Designing a minibinder against a Kurthia peptidase C39-like protein

The binder covered a mostly helical surface of a peptidase C39-like domain-containing protein from Kurthia, where leucines and aromatic residues lay beside a basic stretch. All structures and binding effects described here were computed predictions, not experimental findings.

Target sequence: MIKLKAKSQYDASVNERYQSSACGPTAVEAILQHYLKQPVAINYLYKALGTTPIGLFTWRMIRRLKHLLGPNWQITRVTKQKALAAIDAGEPIALKFDRYFTPFFFKKARYNYHWTVLVNYAVEEGRLQLFVQDLGTRSRESRIEKIDYLDNAHALTFVHIKPLFKNI

Starting binder, 64 residues in three helices: MSLFSLFLTIIAIHAMLQRAKKNGASKTTIERLKSMLSLVIRMLNKKVASGDDDDDDEELAALQ

The predicted pose of the binder on its target:
């Protein structure tokens, strides 16, 4: 199981004007901290990733991360199967819930529009369960939440962010 | 140094650290690279906390 030192997006170090829309940058920070072994300022990442008050678009996260991290990092949208393989390799996955910009917007999901980090999975009673780091609320710190895959699949996007060494 | 330049330095040192590990570098070399990485990350974080980043906005605006 991947253990992250993820901050809450409402942590005191995060500018108050960013906090309600900082789940994307906070998820990225948790993944970067996993590899760099030290925290990186969320306020920097919020600006560098092009986050807006409505959140962080997947295409912009990927484009900005490619510029920031360079060719020695993989930043790709992946299938569920490849995301699970990444978890088996100890590689956390940025996991977006987006109910609004999907053809299935009437179908409920655990979150309407929210970035998390996938850190584990299990099959329970024949059903795939995803364990995600929820990046906190104003009254609650970051914690792990269990998510039924099939109940949420229509809303999910998996982004794999990891260092490579082929161009070193 | 701008925030963007500090971030790029962090990424470069991390790549050097990973290459050194792959190539079986000495424990002393590995620890020195870890210390350099930590230092530059702290420099970026301190600069962000002080609000000293006016020039960085122009560099970020150039991103595609």
């Amino acid at each position: 199981m991947i253990k992250l030192k993820a901050k809450s997006q409402y942590d005191a170090s995060v500018n108050e004007r960013y906090q309600s829309s900082a789940c994307g940058p906070t998820a990225v920070e948790a993944i970067l901290q996993h590899y760099l072994k030290q925290p990186v300022a969320i306020n920097y990442l919020y600006k560098a990733l092009g986050t807006t008050p409505i959140g962080l678009f997947t295409w912009r996260m990927i484009r900005r991360l490619k510029h920031l991290l360079g060719p020695n990092w993989q930043i790709t949208r992946v299938t569920k199967q490849k995301a699970l393989a990444a978890i088996d390799a100890g590689e956390p996955i940025a996991l977006k819930f987006d109910r609004y910009f999907t053809p299935f917007f009437f179908k409920k999901a655990r979150y309407n529009y929210h970035w998390t980090v996938l850190v584990n999975y299990a099959v329970e009673e024949g059903r795939l369960q995803l364990f995600v780091q929820d990046l906190g609320t104003r009254s609650r710190e970051s914690r792990i939440e269990k998510i039924d895959y099939l109940d949420n699949a229509h809303a999910l996007t998996f982004v794999h962010i990891k260092p490579l060494f082929k161009n070193i | 140094m701008s925030l963007f330049s500090l971030f790029l330095t962090i990424i470069a040192i991390h790549a050097m650290l990973q290459r050194a590990k792959k190539n079986g570098a000495s424990k002393t070399t590995i620890e020195r690279l870890k210390s350099m990485l930590s230092l530059v990350i702290r420099m970026l974080n301190k600069k962000v906390a002080s609000g000293d980043d006016d020039d960085d906005d122009e560099e970020l605006a150039a991103l595609q």

Each variant was made from the best design so far, the incumbent. Mutations always refer to the binder.

1. Phe7Tyr/Asp56Gln/Leu60Phe. Phe7, in helix 1, lay against target Tyr44, Leu68 and Leu69. Asp56 grazed target Tyr44, and Leu60 covered target Lys47 and Ala48. Predicted engagement fell sharply relative to the incumbent, and no reliable pose emerged. Burying a hydroxyl among leucines may have been costly, as may the extra bulk at position 60.

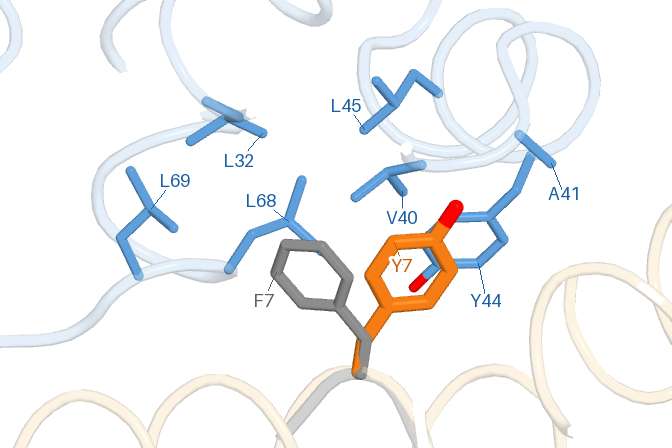
Phe7Tyr laid onto the earlier pose, with the old side chain gray, the new one orange and target residues, including Tyr44, Leu68 and Leu69, blue. These views use one predicted model apiece and draw its polar contacts as dashes; the text goes by what most predictions agree on, which may be fewer bonds.

2. Asn45Ile/Leu63Met. Asn45, in helix 2, hydrogen-bonded to the backbone of target Pro39 and Ala41. Leu63, in helix 3, rested on target Arg64 and His67. The pair made the predicted interaction much weaker, with no dependable placement. Isoleucine's side chain cannot form those hydrogen bonds, making it the likelier culprit.

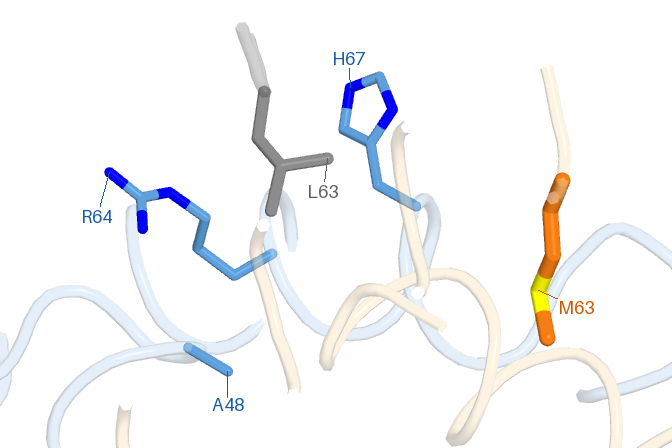
Leu63Met laid onto the earlier pose, near target Ala48, Arg64 and His67.

3. Phe7Leu/Ile10Val/Leu44Ala. Besides Phe7, this trimmed Ile10, which touched target Leu36, and Leu44, which touched target Tyr44. The set was predicted to be strongly affinity-reducing. The binder could not be placed with confidence, perhaps because the smaller side chains left its hydrophobic face underfilled.

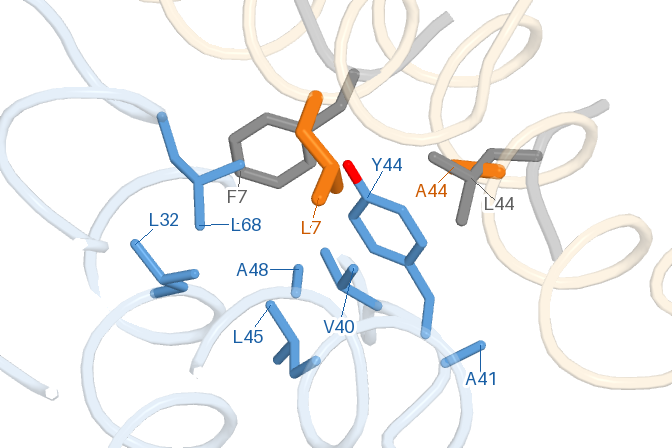
Phe7Leu/Leu44Ala laid onto the earlier pose, near target Val40, Tyr44 and Leu68.

4. His14Trp/Ser38Gln/Leu44Met. His14 sat against target Leu36 and Pro163, Ser38 hydrogen-bonded to target Gln38, and Leu44 met target Tyr44. These mutations greatly weakened modelled binding and left the pose uncertain. Tryptophan may have been too large for its site, though its effect was not isolated.

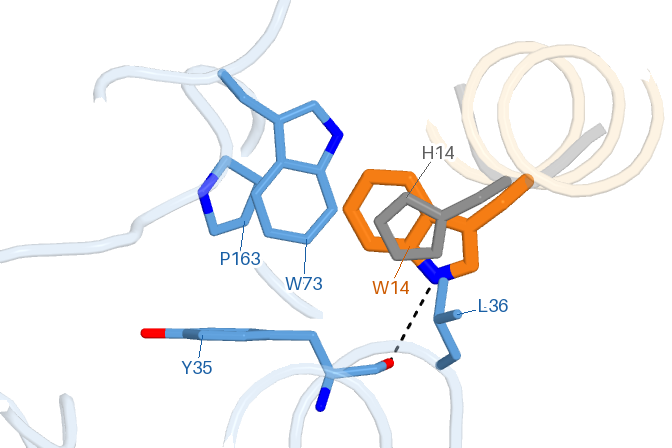
His14Trp beside target Tyr35, Leu36, Trp73 and Pro163.

5. Phe7Leu/Leu63Met. Phe7 occupied the patch around target Tyr44 and Leu68, while Leu63 met target Arg64 and His67. Computed engagement dropped far below the incumbent's, again without a reliable pose. Both mutations had appeared in earlier losses, but removing the aromatic ring seemed the more disruptive change.

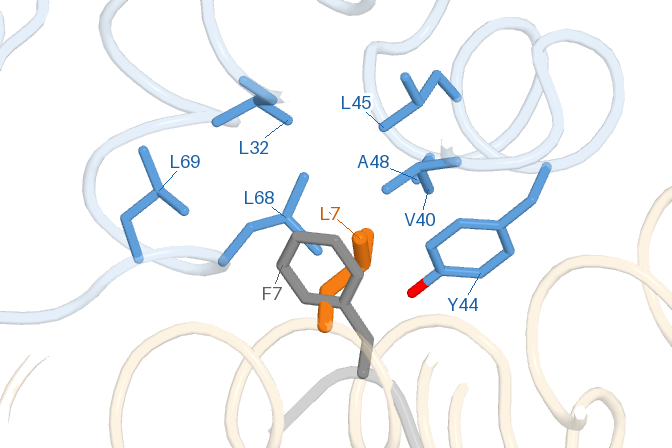
Phe7Leu laid onto the earlier pose, near target Tyr44, Leu68 and Leu69.

6. Ile41Gln/Asn45His. Ile41 leaned on target Leu36 and Gln38, one turn from Asn45 and its bonds to the target backbone. The expected interaction became much weaker, and no pose was convincing. Glutamine probably suited the greasy contact poorly, and histidine may not have matched asparagine's hydrogen-bond geometry.

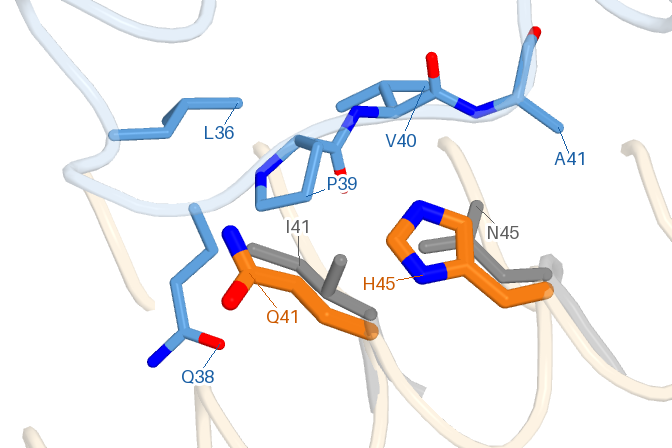
Ile41Gln/Asn45His laid onto the earlier pose, near target Leu36, Gln38, Pro39 and Ala41.

7. Phe4Thr/Gln64Asp. Phe4 touched target Leu68, and the terminal Gln64 touched target Arg63. The pair was predicted to enhance affinity and became the incumbent. Thr4 hydrogen-bonded to target Tyr44, while Asp64 formed salt bridges with target Arg60 and Arg64. Binder Leu8 picked up the contact with target Leu68. Charge pairing plausibly helped, although either mutation could have driven the gain.

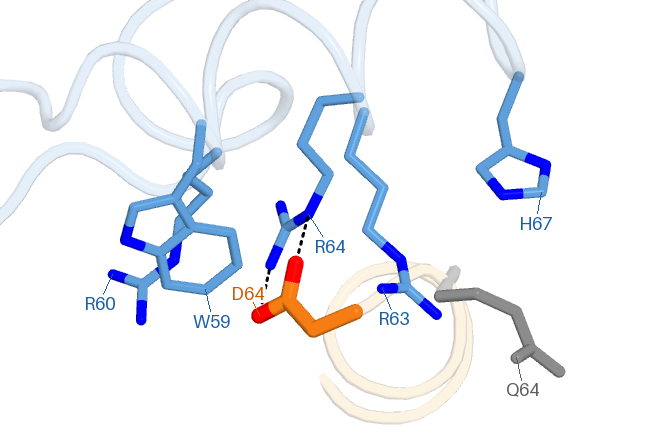
Gln64Asp beside target Arg60, Arg63 and Arg64.

8. Thr4Ile/Val48Tyr/Leu63Glu. Thr4 bonded to target Tyr44, Val48 sat on target Ala41, and Leu63 lay along target Arg64 and His67. Predicted binding weakened severely, with no trustworthy pose. Possible causes included the loss of threonine's hydroxyl, crowding at position 48 and a charge replacing hydrophobic packing at 63.

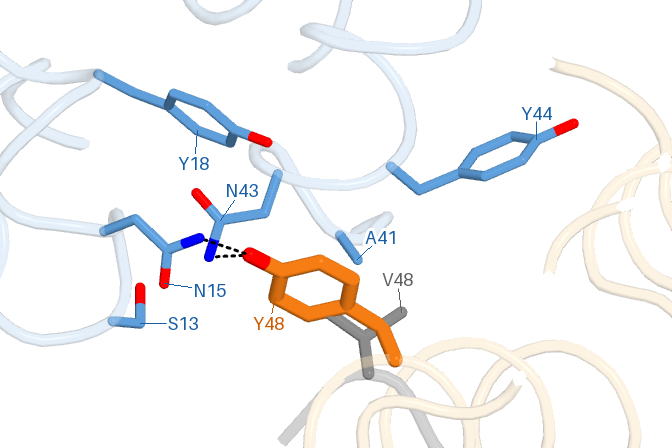
Val48Tyr beside target Tyr18, Ala41, Asn43 and Tyr44.

9. Ile10Val/Asp54Ser/Leu63Val. Ile10 contacted target Leu36, the loop residue Asp54 brushed target Lys47, and Leu63 contacted target Arg64 and His67. Modelled engagement was comparable to the incumbent's, so the variant was not kept. Val10 still reached target Leu36, and Val63 touched target Arg63 and His67, while Ser54 made no lasting contact. Valine apparently preserved enough packing at both sites.

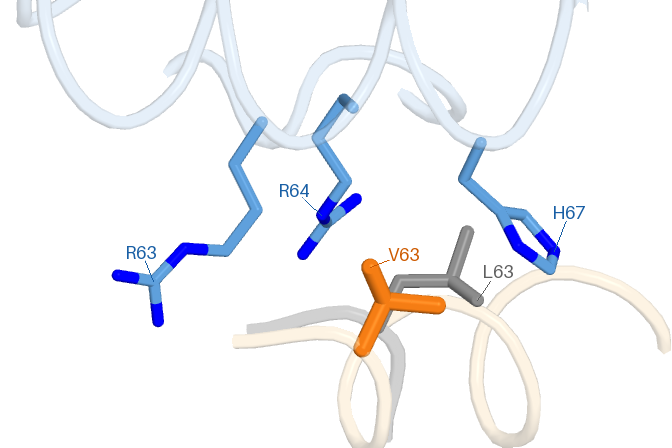
Leu63Val beside target Arg63, Arg64 and His67.

10. Thr4Ile/Ile11Leu/Ala15Trp. Thr4 bonded to target Tyr44, Ile11 pressed on target Leu69, and Ala15 only skimmed target Asn72 and Ile168. The computed interaction became far weaker, and the pose was unresolved. Tryptophan may have overfilled alanine's space, though Thr4Ile had now featured in two large losses.

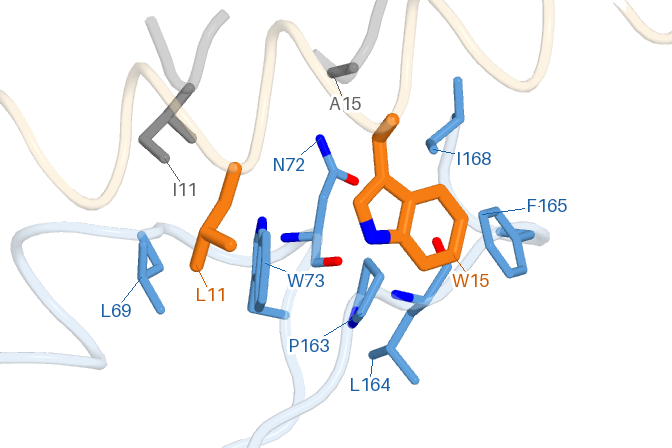
Ile11Leu/Ala15Trp laid onto the earlier pose, near target Leu69, Asn72 and Phe165.

11. Leu44Arg/Asn45Met/Asp64Gln. Leu44 met target Tyr44, Asn45 held the target backbone, and Asp64 paired with target Arg60 and Arg64. The prediction was a large loss of affinity. The binder adopted a different pose, with Arg44 pairing with target Asp98, Met45 on target Phe101, and Gln64 by target Tyr46 and Lys47. These contacts apparently could not replace the original anchors.

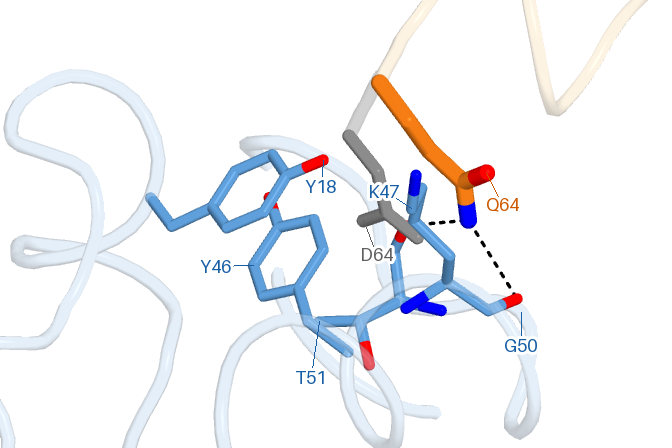
Asp64Gln near target Tyr46, Lys47 and Thr51, with the old binder laid onto the new pose.

12. Gln18Met/Arg19Glu/Leu63Met. Gln18 touched target Phe165, Arg19 touched target Ile168, and Leu63 touched target Arg64 and His67. Predicted binding stayed about the same, and the incumbent stood. Met18 kept its neighbour and Met63 added target Leu68, but Glu19 scarcely reached the target. Gains and losses may have cancelled, and Leu63Met looked less likely to explain variants 2 and 5.

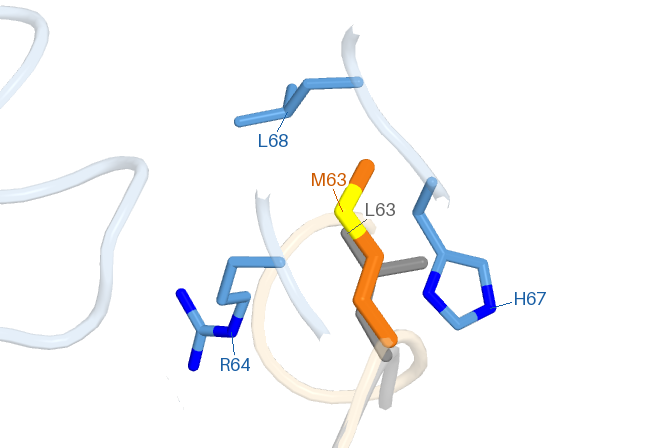
Leu63Met beside target Arg64, His67 and Leu68.

13. Gln18Met/Lys22Gln/Leu63Phe. Gln18 rested on target Phe165, Lys22 grazed target Phe165 and Lys166, and Leu63 met target Arg64 and His67. Predicted engagement improved, and all three mutations were carried forward. Met18 and Gln22 both contacted target Phe165 and Ile168, Gln22 hydrogen-bonded to the backbone of target Lys166, and Phe63 reached target Leu68. Variant 12 had Met18 and similar contacts at 63 without a gain, hinting that removing the positive charge near target Lys166 contributed.

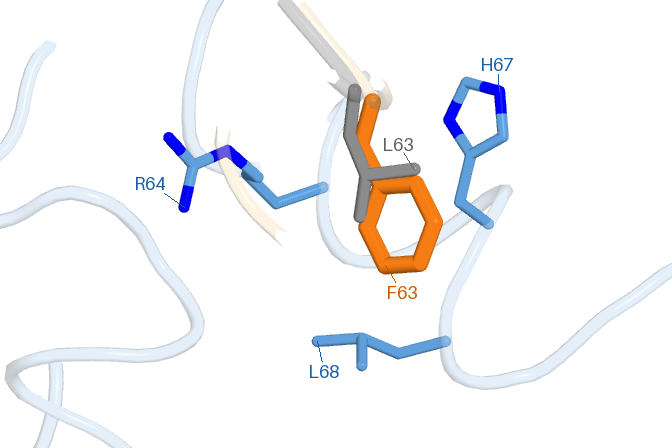
Leu63Phe beside target Arg64, His67 and Leu68.

14. Met18Phe/Gln22Thr/Leu37Asn. Met18 and Gln22 held the target's tail around Phe165, while Leu37 brushed target Leu36 and Gln38. The modelled interaction became much weaker. Phe18 retained target Phe165, but Thr22 and Asn37 had no stable contacts, and binder Arg19 lost its hydrogen bond to target Asn72. Threonine was probably too short, and both it and asparagine tend to be poor helix formers.

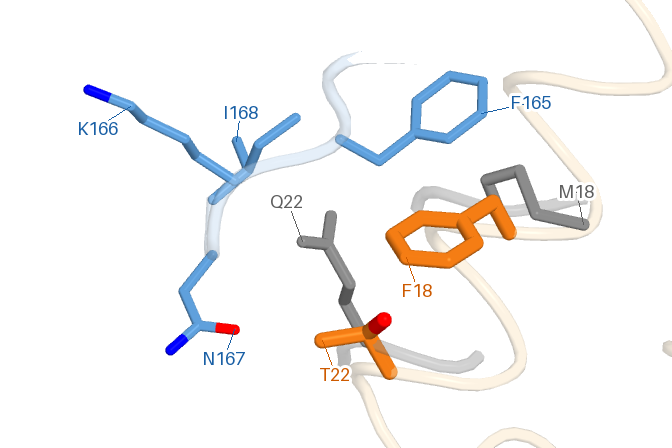
Met18Phe/Gln22Thr beside target Phe165, Lys166 and Ile168.

15. Thr4Lys/Gln22Lys/Phe63Ala. Thr4 bonded to target Tyr44, Gln22 bonded to the backbone of target Lys166, and Phe63 covered target Arg64, His67 and Leu68. The set was computed to be strongly affinity-reducing. Lys4 switched to target His67, Lys22 hardly touched the tail, and Ala63 made only a backbone hydrogen bond. Lost packing and extra positive charge near a basic surface were both plausible causes.

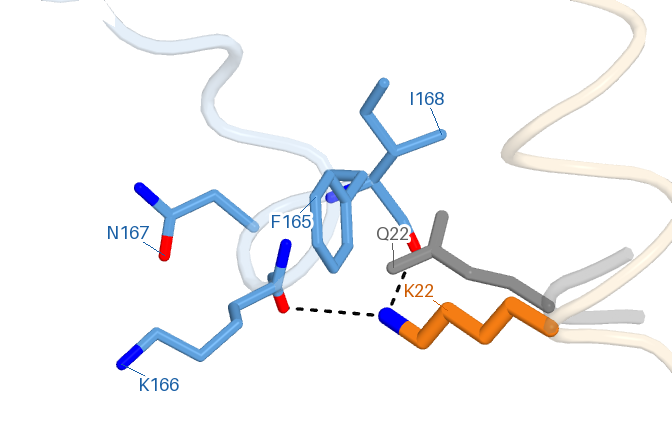
Gln22Lys beside target Phe165, Lys166 and Ile168.

16. Leu3Ala/His14Tyr/Asp53Tyr. Leu3 touched target Tyr44, and His14 touched target Leu36, Trp73 and Pro163. The loop residue Asp53 had no persistent partner in the incumbent. The mutations strengthened predicted binding, and this variant took over. Ala3 kept its contact, and Tyr14 added target Tyr35 and Phe165. Tyr53 hydrogen-bonded to target Tyr18 and lay against target Asn43 and Lys47. The tyrosines probably helped by covering more surface, though neither was tested alone.

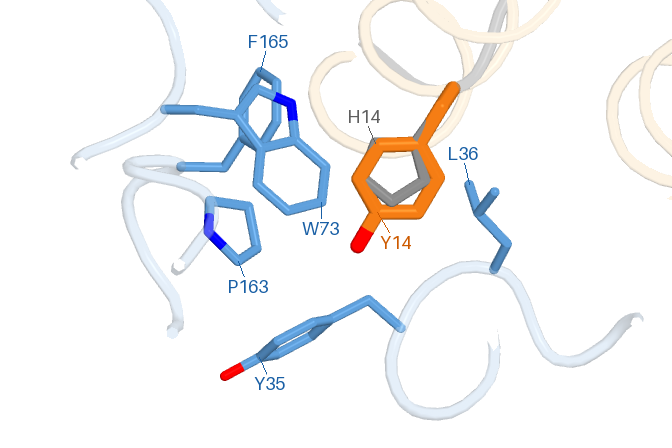
His14Tyr among target Tyr35, Leu36, Trp73, Pro163 and Phe165.

17. Ser38Lys/Asp54Lys/Ala62Ser. Ser38 hydrogen-bonded to target Gln38, Asp54 now formed a salt bridge with target Lys47, and Ala62 had no regular contact. Expected engagement was comparable, and the incumbent remained. Lys38 lay along target Gln38, Lys54 lost the bridge, and Ser62 stayed off the interface. The lost polar contacts may have been worth little, as is common where water competes for them.

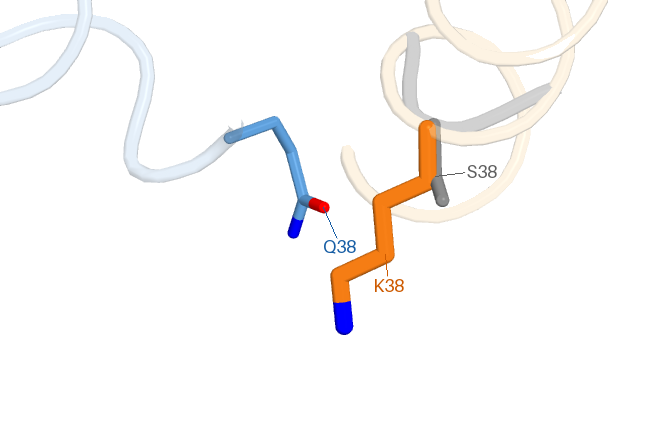
Ser38Lys beside target Gln38.

18. Leu8Ile/Gln22Glu/Phe63Leu. Leu8 touched target Leu68, Gln22 touched target Lys166, and Phe63 spanned target Arg64, His67 and Leu68. The predicted interaction was neither clearly stronger nor weaker, so nothing was carried forward. Ile8 only grazed its partner, Glu22 hydrogen-bonded to the backbone of target Lys166, and Leu63 covered the same residues as phenylalanine. A ring at position 63 therefore seemed dispensable.

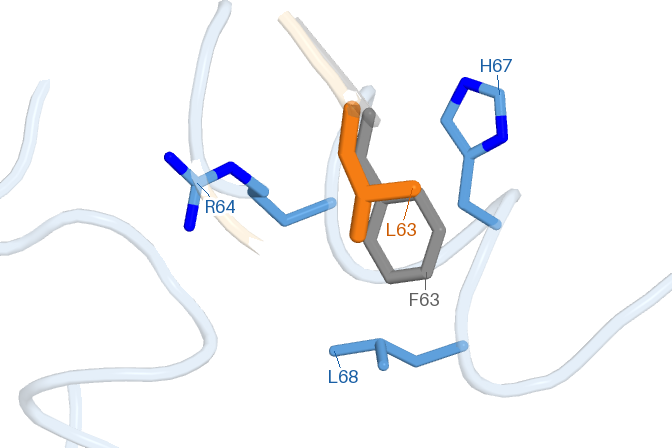
Phe63Leu beside target Arg64, His67 and Leu68.

The best design overall was variant 16, which carried Leu3Ala/Phe4Thr/His14Tyr/Gln18Met/Lys22Gln/Asp53Tyr/Leu63Phe/Gln64Asp. It was predicted to bind far better than the starting design, with a confidently modelled interface.

Final sequence: MSATSLFLTIIAIYAMLMRAKQNGASKTTIERLKSMLSLVIRMLNKKVASGDYDDDDEELAAFD

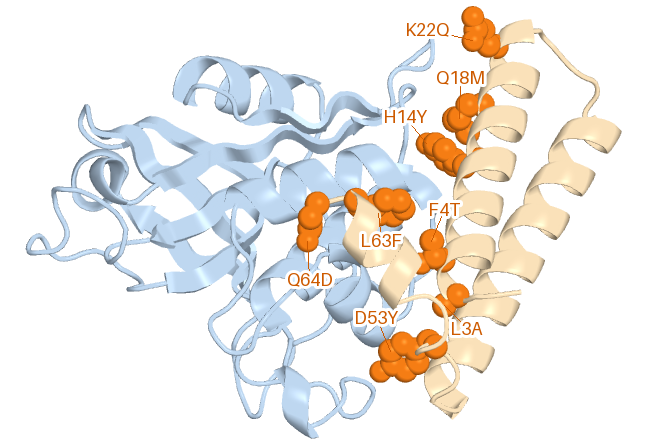
The whole final complex, with the target pale blue, the binder pale orange and the side chains that differ from the start as orange spheres.

The predictions favored a hydrophobic face on binder helix 1, with Phe7 against target Tyr44, Leu68 and Leu69, Tyr14 among target Tyr35, Leu36 and Trp73, and Ala15 and Met18 on target Phe165. Polar residues flanked it: Thr4 bonded to target Tyr44, and glutamine or glutamate at 22 suited target Lys166. On helix 2, every variant that replaced Leu44 or the backbone-bonding Asn45 fared much worse.

Along the basic stretch, the models favored binder Tyr53 by target Tyr18 and Lys47, an acidic residue at 64 for target Arg60 and Arg64, and a hydrophobic side chain at 63, where valine, leucine, methionine and phenylalanine all appeared workable. Binder positions 10, 38, 54 and 62 tolerated some change.

The predictions argued against replacing Phe7, putting tryptophan at 14 or 15, tyrosine at 48, or alanine or glutamate at 63, and adding lysines at 4 and 22. Because mutations always came in groups, each of these preferences remained an inference.